Designing a minibinder against a phage-related protein

The target was a phage-related protein, possibly a single domain of it: MAQTRQILEANDNVTDTLREAMSHVPPHLAAGVAQKFTALFEMYEEGHDWKVPAQCNVEGDLEARRKFYALKVKQVRCYGWYYRGNFVISHYIYKKQQKLSKADTRAVQENYRAWLQTIGEENE

The starting design was this 64-residue minibinder: MIEELERAAREAPKSPEGQARFAEVALDVFTEATKTGDQELFRAQVKVVKSVPYLDLDDDDDDD

Here is the predicted structure of the unmutated complex.
Amino acid sequence: MAQTRQILEANDNVTDTLREAMSHVPPHLAAGVAQKFTALFEMYEEGHDWKVPAQCNVEGDLEARRKFYALKVKQVRCYGWYYRGNFVISHYIYKKQQKLSKADTRAVQENYRAWLQTIGEENE
Amino acid sequence: MIEELERAAREAPKSPEGQARFAEVALDVFTEATKTGDQELFRAQVKVVKSVPYLDLDDDDDDD
Repeated sequence: MAQTRQILEANDNVTDTLREAMSHVPPHLAAGVAQKFTALFEMYEEGHDWKVPAQCNVEGDLEARRKFYALKVKQVRCYGWYYRGNFVISHYIYKKQQKLSKADTRAVQENYRAWLQTIGEENE
Repeated sequence: MIEELERAAREAPKSPEGQARFAEVALDVFTEATKTGDQELFRAQVKVVKSVPYLDLDDDDDDD
């Protein structure tokens, strides 16, 4: 009947990247960062879009016609892409600079390609 | 998992160490719910996380 939005993970390493990113967050802010990401994911699953650019922004290209996005809480970024109404998490980083590096972009693109292989039948 | 998160939530307001533990457990439960598509776990996690009073990172600003 109704399809709900879901937050999905592109691979089995997402949790490790989250822990790495969170390890750089000052301890007194860690609970708040976790609460904010939880609120962002809840609102998306409830059908509300994230605010651009404050909560989410287009960060680059996966391929010619597909974009990837960053959710932002303090200096932590959650990169991902939309797929059939879901948001698929590529990985997290702790961002010490404002600019997205080419290495960061390549990492998202590599995760996207690997993820496509795991869902191969979906594209046909 | 929810039991550990509920314990961490009660301890979070008591110390900075409690806050850090809460963040780790909350995100671990969240990622498990996301991996398995377990909506009940996700909702339970959200409920516990929202119960902790230390929520605002950016919103202590204009109320002076």

Every structure here was computed, and every change in binding reflects how a model judged the predicted interface, with nothing measured.

Round one tried K35A, which was predicted to weaken binding sharply. The binder's Lys35, on its second helix, had only grazed the target's Glu9, Asp12 and Thr15, yet with alanine no reliable complex emerged. A positive charge near those acidic residues may have mattered more than the light contact suggested.

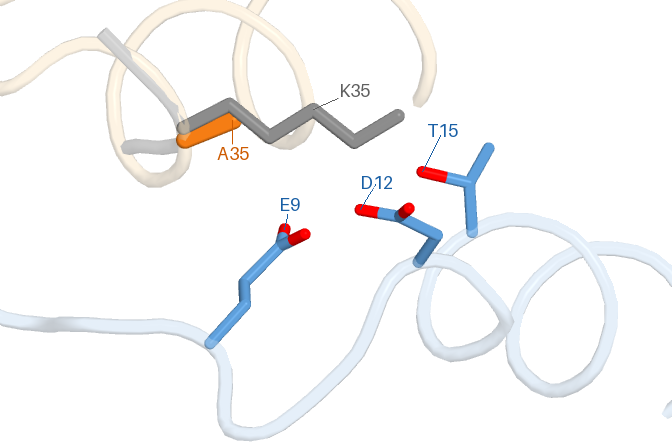
K35A near the target's Glu9, Asp12 and Thr15, with the old side chain gray, the new one orange and target residues blue. The close-ups each come from a single predicted structure, whose polar contacts are dashed; the text goes by what most predictions agree on, which may be fewer bonds.

Round two, L55V, was predicted to strengthen binding. In the binder's tail, Leu55 had rested against the target's Gln35. Valine settled against Gly32 instead and formed a backbone hydrogen bond to Gln35, while binder Val49 lost its own. Binder Leu57 also reached the target's Leu29, so the shorter side chain perhaps let the tail sit closer. This variant became the incumbent.

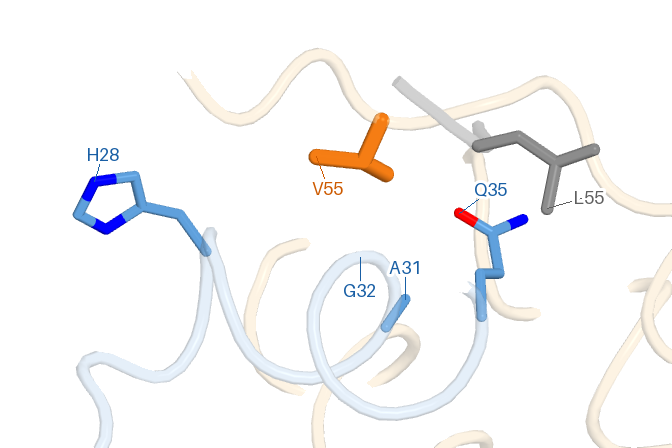
L55V with the target's His28, Ala31, Gly32 and Gln35.

A20E+F30A+D61S came next, and predicted binding diminished greatly, leaving no trustworthy pose. Binder Ala20 had touched the target's Pro27, Phe30 had lain against Ile7 and Phe41, and Asp61 had brushed Lys74. Removing the ring from a hydrophobic patch was a plausible cause, though the swaps were not separated.

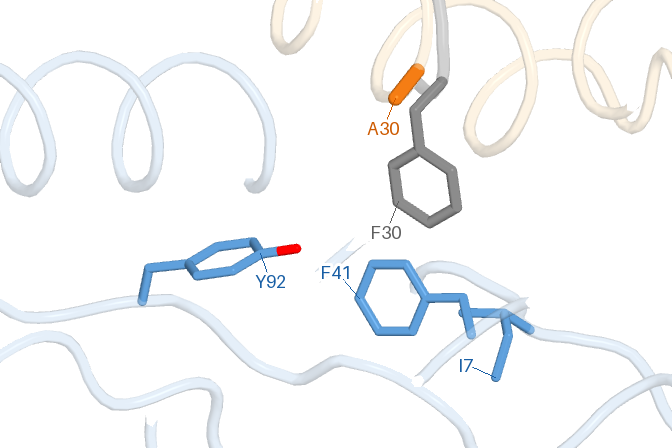
F30A with the target's Ile7, Phe41 and Tyr92.

With P16T+T34I+V46I in round four, predicted binding was essentially unchanged. Thr16 kept proline's contacts with the target's Pro27 and His28. Ile34 stayed against Glu9 and exchanged Leu8 for Ile7, while Ile46, on the binder's third helix, kept Glu42 but left Thr38. The incumbent stayed.

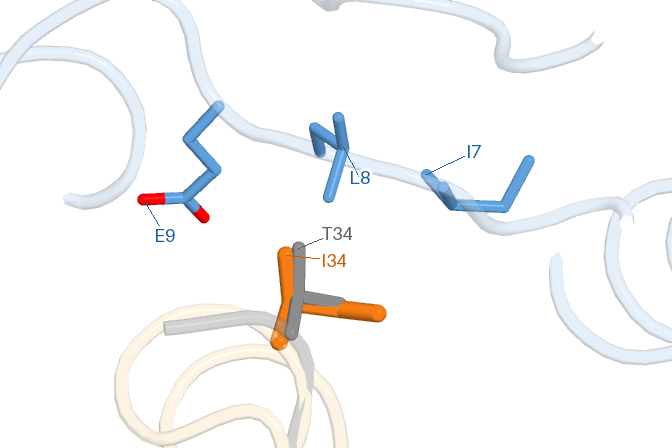
T34I with the target's Ile7, Leu8 and Glu9.

Round five tested P16M and left predicted binding about level. Methionine met the target's Pro27 and His28 just as proline had. Binder Gln19 and Ala20 lost contacts at no evident cost, suggesting that this end of the second helix contributed little.

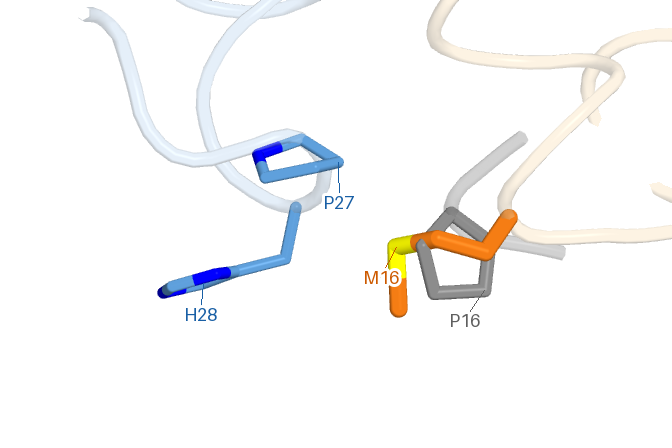
P16M beside the target's Pro27 and His28.

D64L, in round six, made no real difference to predicted binding. At the tip of the binder's tail, neither aspartate nor leucine held a lasting contact with the target.

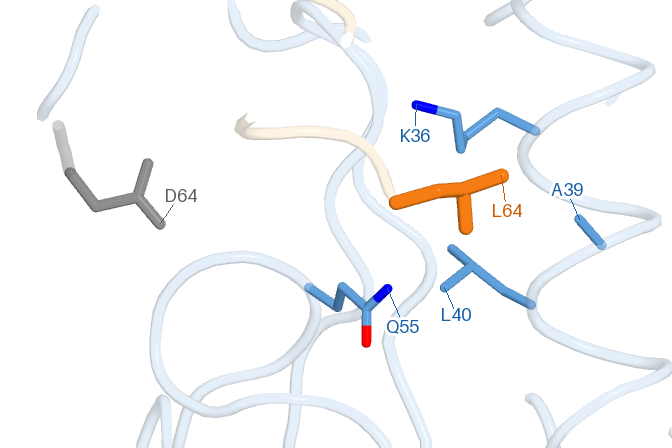
D64L with the target's Lys36, Ala39, Leu40 and Gln55.

Round seven combined F22E+F42Y+Y54S and was predicted to diminish binding. Glu22 still met the target's Ala31, and Tyr42 added Thr38 to phenylalanine's contacts with Phe41, Glu42 and Glu45. Ser54 lost tyrosine's faint touch on Gln35 and Lys36. The binder shifted, with its Pro16 and Gln19 losing contacts. Putting a charge in place of the ring at 22 may have hurt, but no swap could be blamed alone.

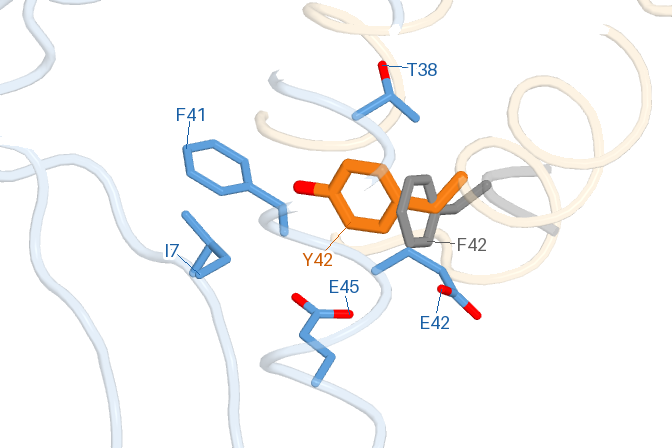
F42Y with the target's Ile7, Thr38, Phe41, Glu42 and Glu45.

For P16Q+Y54Q+V55L in round eight, the prediction was much weaker binding. Gln16 only skimmed the target's His28, and Gln54 only skimmed Gln35. Leu55 kept the backbone bond to Gln35 but moved from Gly32 to Ala31. Undoing the valine swap probably contributed, although these modest contact changes did not explain so large a drop.

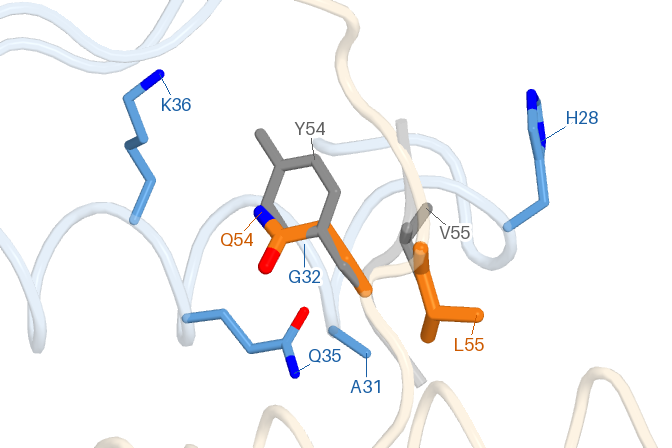
V55L and Y54Q with the target's His28, Ala31, Gly32, Gln35 and Lys36.

Round nine, D64S, neither strengthened nor weakened predicted binding appreciably. Serine, like aspartate and leucine before it, found no stable partner on the target.

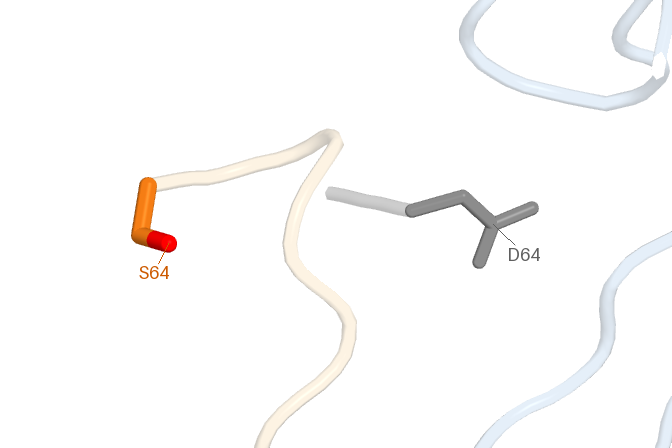
D64S, with no target residue near enough to draw.

In round ten, P53W+D58E+D60S was predicted to weaken binding severely. Binder Pro53 had made a backbone hydrogen bond to the target's Gln35, whereas tryptophan leaned on Ala31 and Gln35. The pose moved, binder Val52 and Val55 lost their backbone bonds to Gln35, and Val55 left Gly32. Glu58 stayed unengaged and Ser60 merely brushed Lys36, so the bulky tryptophan seemed the likeliest reason the tail was displaced.

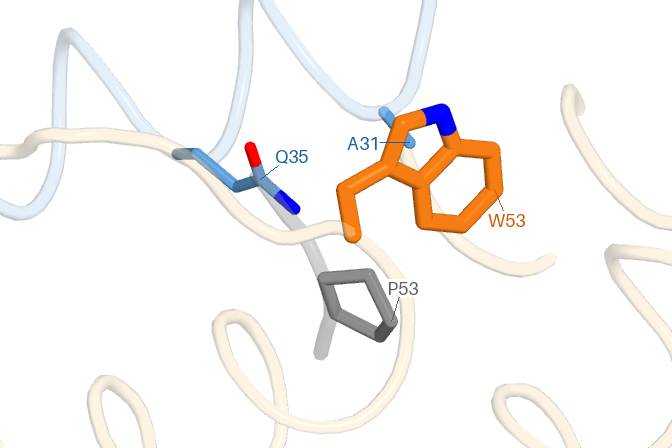
P53W beside the target's Ala31 and Gln35.

D61S on its own, in round eleven, left predicted binding much as it was. Serine grazed the target's Lys74 as aspartate had. That pointed to A20E, F30A or both as the source of the loss in round three.

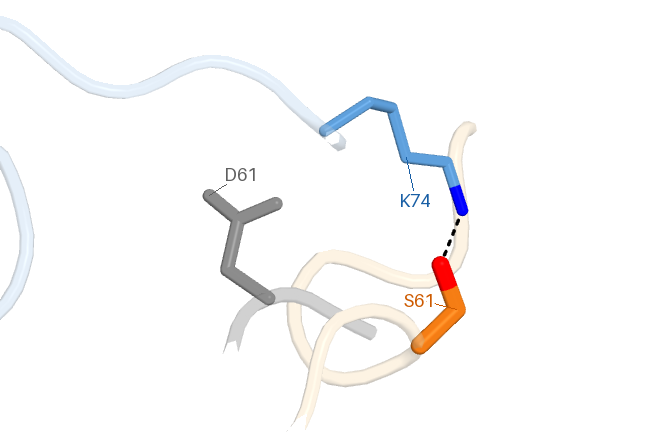
D61S near the target's Lys74.

Round twelve brought L27D+D28V+D64Y and a steep fall in predicted binding, with no dependable complex. On the second helix, Leu27 had nestled among the target's Leu18, Met22 and Ala34, and Asp28 had formed a salt bridge with Arg19. The swaps put a charge on the greasy patch and removed the one paired with arginine. Either could have been costly, whereas position 64 had so far seemed indifferent.

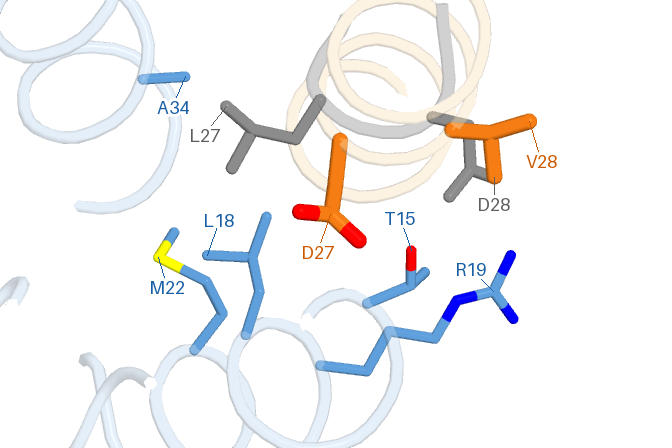
L27D and D28V with the target's Thr15, Leu18, Arg19, Met22 and Ala34.

K35E+V52A+D64L, in round thirteen, was predicted to diminish binding drastically, and the binder found no convincing placement. D64L had been neutral alone, and binder Val52 had bonded to the target's Gln35 through backbone atoms that alanine also has. Suspicion therefore fell mainly on Glu35, a negative charge introduced near the target's Glu9 and Asp12.

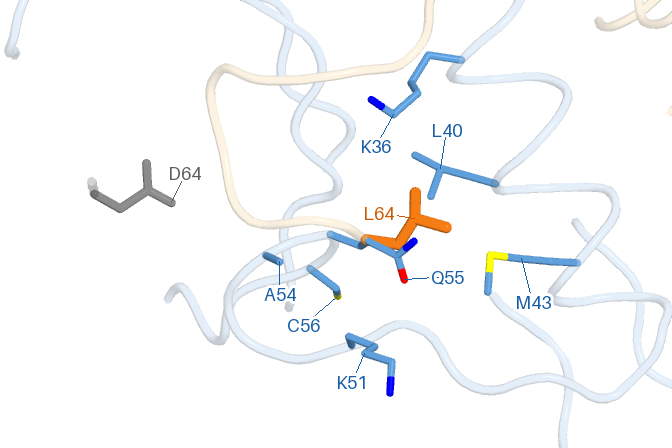
D64L with the target's Lys36, Leu40, Met43, Lys51, Ala54, Gln55 and Cys56.

Round fourteen tried F30L+K35R+Q39R, which was predicted to boost binding. Leu30 kept the target's Phe41 but gave up Ile7, and Arg35 preserved a positive charge lightly touching Glu9. On the third helix, Gln39 had only brushed Gln6 and Glu45, while arginine lay against Gln6 and formed a salt bridge with Glu45.

Binder Thr31 also gained hydrogen bonds to the target's Glu9 and Thr15, and Phe22 reached Gln35, although Pro16 and Ala20 lost contacts. The salt bridge offered an attractive explanation, but no swap was tested alone. All three passed into the new incumbent.

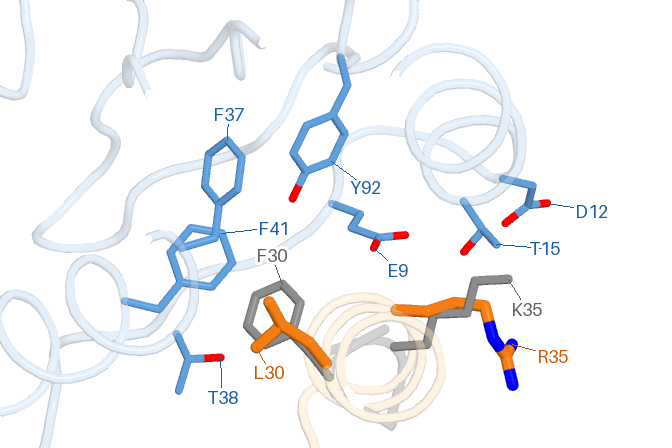
F30L and K35R with the target's Glu9, Asp12, Thr15, Phe37, Thr38, Phe41 and Tyr92.

With L30R+R39Q+L57D in round fifteen, predicted binding weakened greatly and no credible pose remained. Arg30 placed a charge where leucine had met the target's Phe41, and Gln39 removed the charge paired with Glu45. Asp57 replaced a tail leucine that had covered Leu29, Gly32, Val33 and Lys74. Any of these could have contributed.

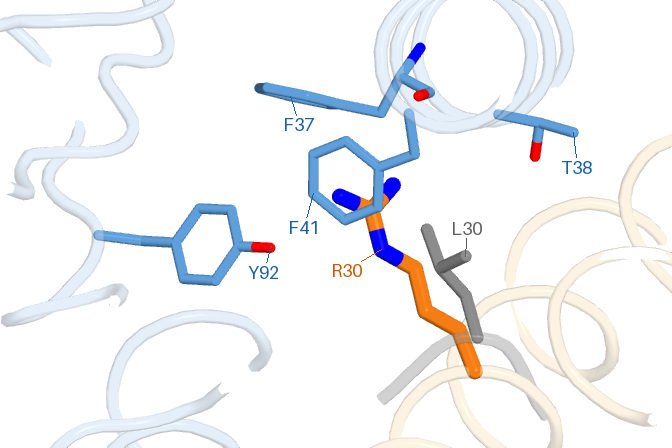
L30R with the target's Phe37, Thr38, Phe41 and Tyr92.

Round sixteen, Q19K, held predicted binding roughly steady. Glutamine had just reached the target's His28 and Ala31, and lysine just reached Ala31. Far away in the tail, binder Asp63 lost its salt bridge to Arg77 without an apparent penalty.

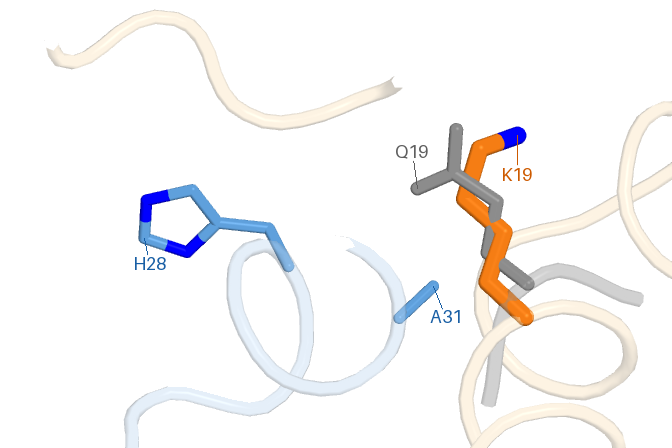
Q19K near the target's His28 and Ala31.

T34M+P53N+Y54L followed in round seventeen, with little change in predicted binding. Met34 retained threonine's packing against the target's Ile7, Glu9 and Phe41 but lost its hydrogen bonds to Glu9. Asn53 let go of Gln35, and Leu54 touched it only lightly. Binder Val55 also lost its backbone bond to Gln35, but Val49 regained one and Thr31 reached the target's Leu18, perhaps compensating.

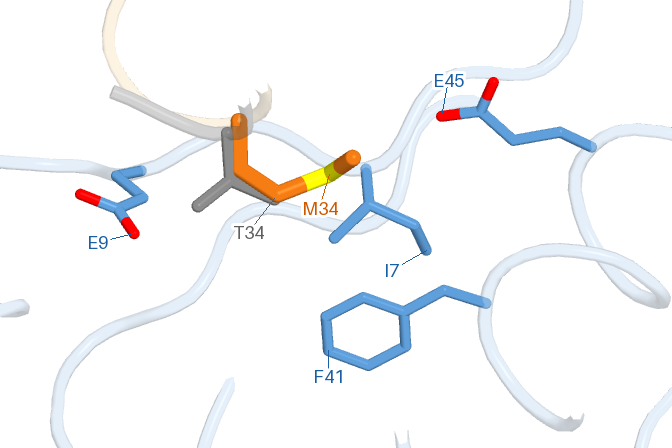
T34M with the target's Ile7, Glu9, Phe41 and Glu45.

Round eighteen, A23G+T34I+D64Q, was likewise predicted to bind about as well as the incumbent. Gly23 loosened alanine's contact with the target's Ala30 and Ala31. Ile34 gave up the hydrogen bonds to Glu9 but added packing on Leu8, and Gln64 dropped a salt bridge that Asp64 had by now formed with Lys72. Those polar links appeared dispensable.

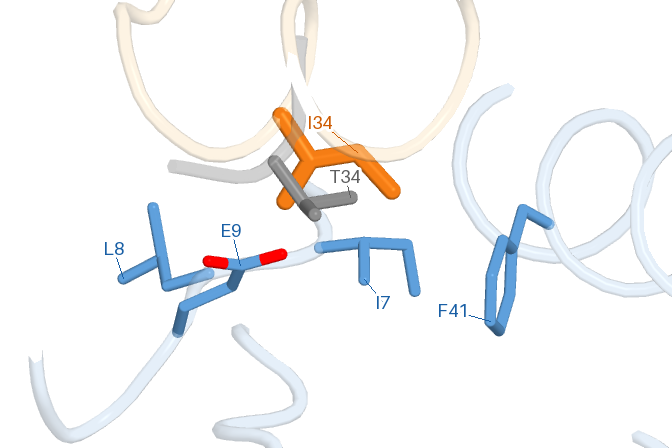
T34I with the target's Ile7, Leu8, Glu9 and Phe41.

In round nineteen, A26K+R35Q+R43K was predicted to weaken binding heavily, yielding no reliable complex. Binder Ala26 had sat just within reach of the target's Ala34, where a long lysine may not have fitted. Gln35 removed the binder's positive charge near the target's Glu9, echoing round one, while Arg43 had held no lasting contact. Crowding and charge loss could not be told apart.

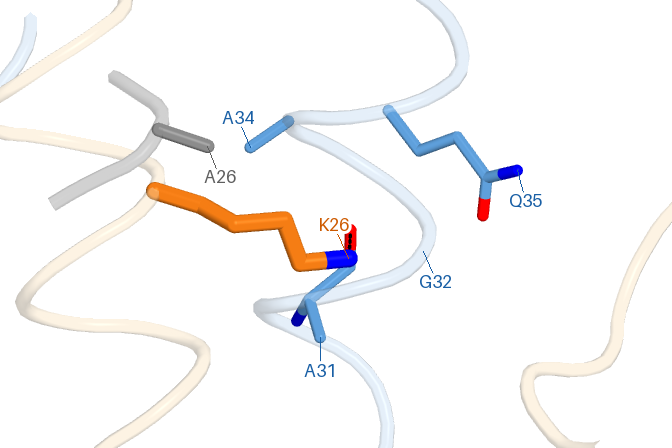
A26K with the target's Ala31, Gly32, Ala34 and Gln35.

The best design was therefore the incumbent from round fourteen, carrying F30L+K35R+Q39R+L55V. It had a confidently modelled interface and was predicted to bind far more strongly than the starting design.

Its sequence was: MIEELERAAREAPKSPEGQARFAEVALDVLTEATRTGDRELFRAQVKVVKSVPYVDLDDDDDDD

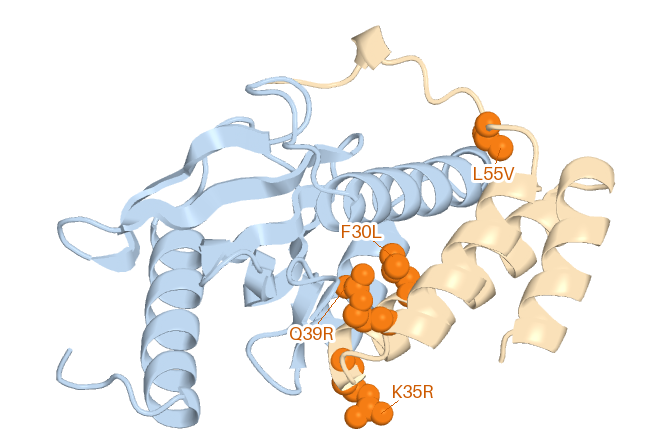
The whole final complex, with the target pale blue, the binder pale orange and the side chains changed from the start as orange spheres.

Taken together, the predictions favored a hydrophobic center: binder Leu27 against the target's Leu18, Met22 and Ala34, and Leu30 and Phe42 against Phe41. Around it they favored complementary charges, with binder Asp28 facing Arg19, Arg39 facing Glu45, Lys50 facing Glu42, and lysine or arginine at 35 near Glu9. Much of that picture rested on contacts and grouped swaps, with only position 35 among these probed alone. In the tail, they preferred compact valine at 55 against the target's Gly32, backbone hydrogen bonds to Gln35, and hydrophobic Leu57 over Leu29 and Val33.

Binder positions 16, 19, 34, 61 and 64 tolerated substitution. The predictions argued against losing the positive charge at 35 and, less directly, against charges at 22, 27, 30 or 57, alanine at 30, and bulky side chains at 26 or 53.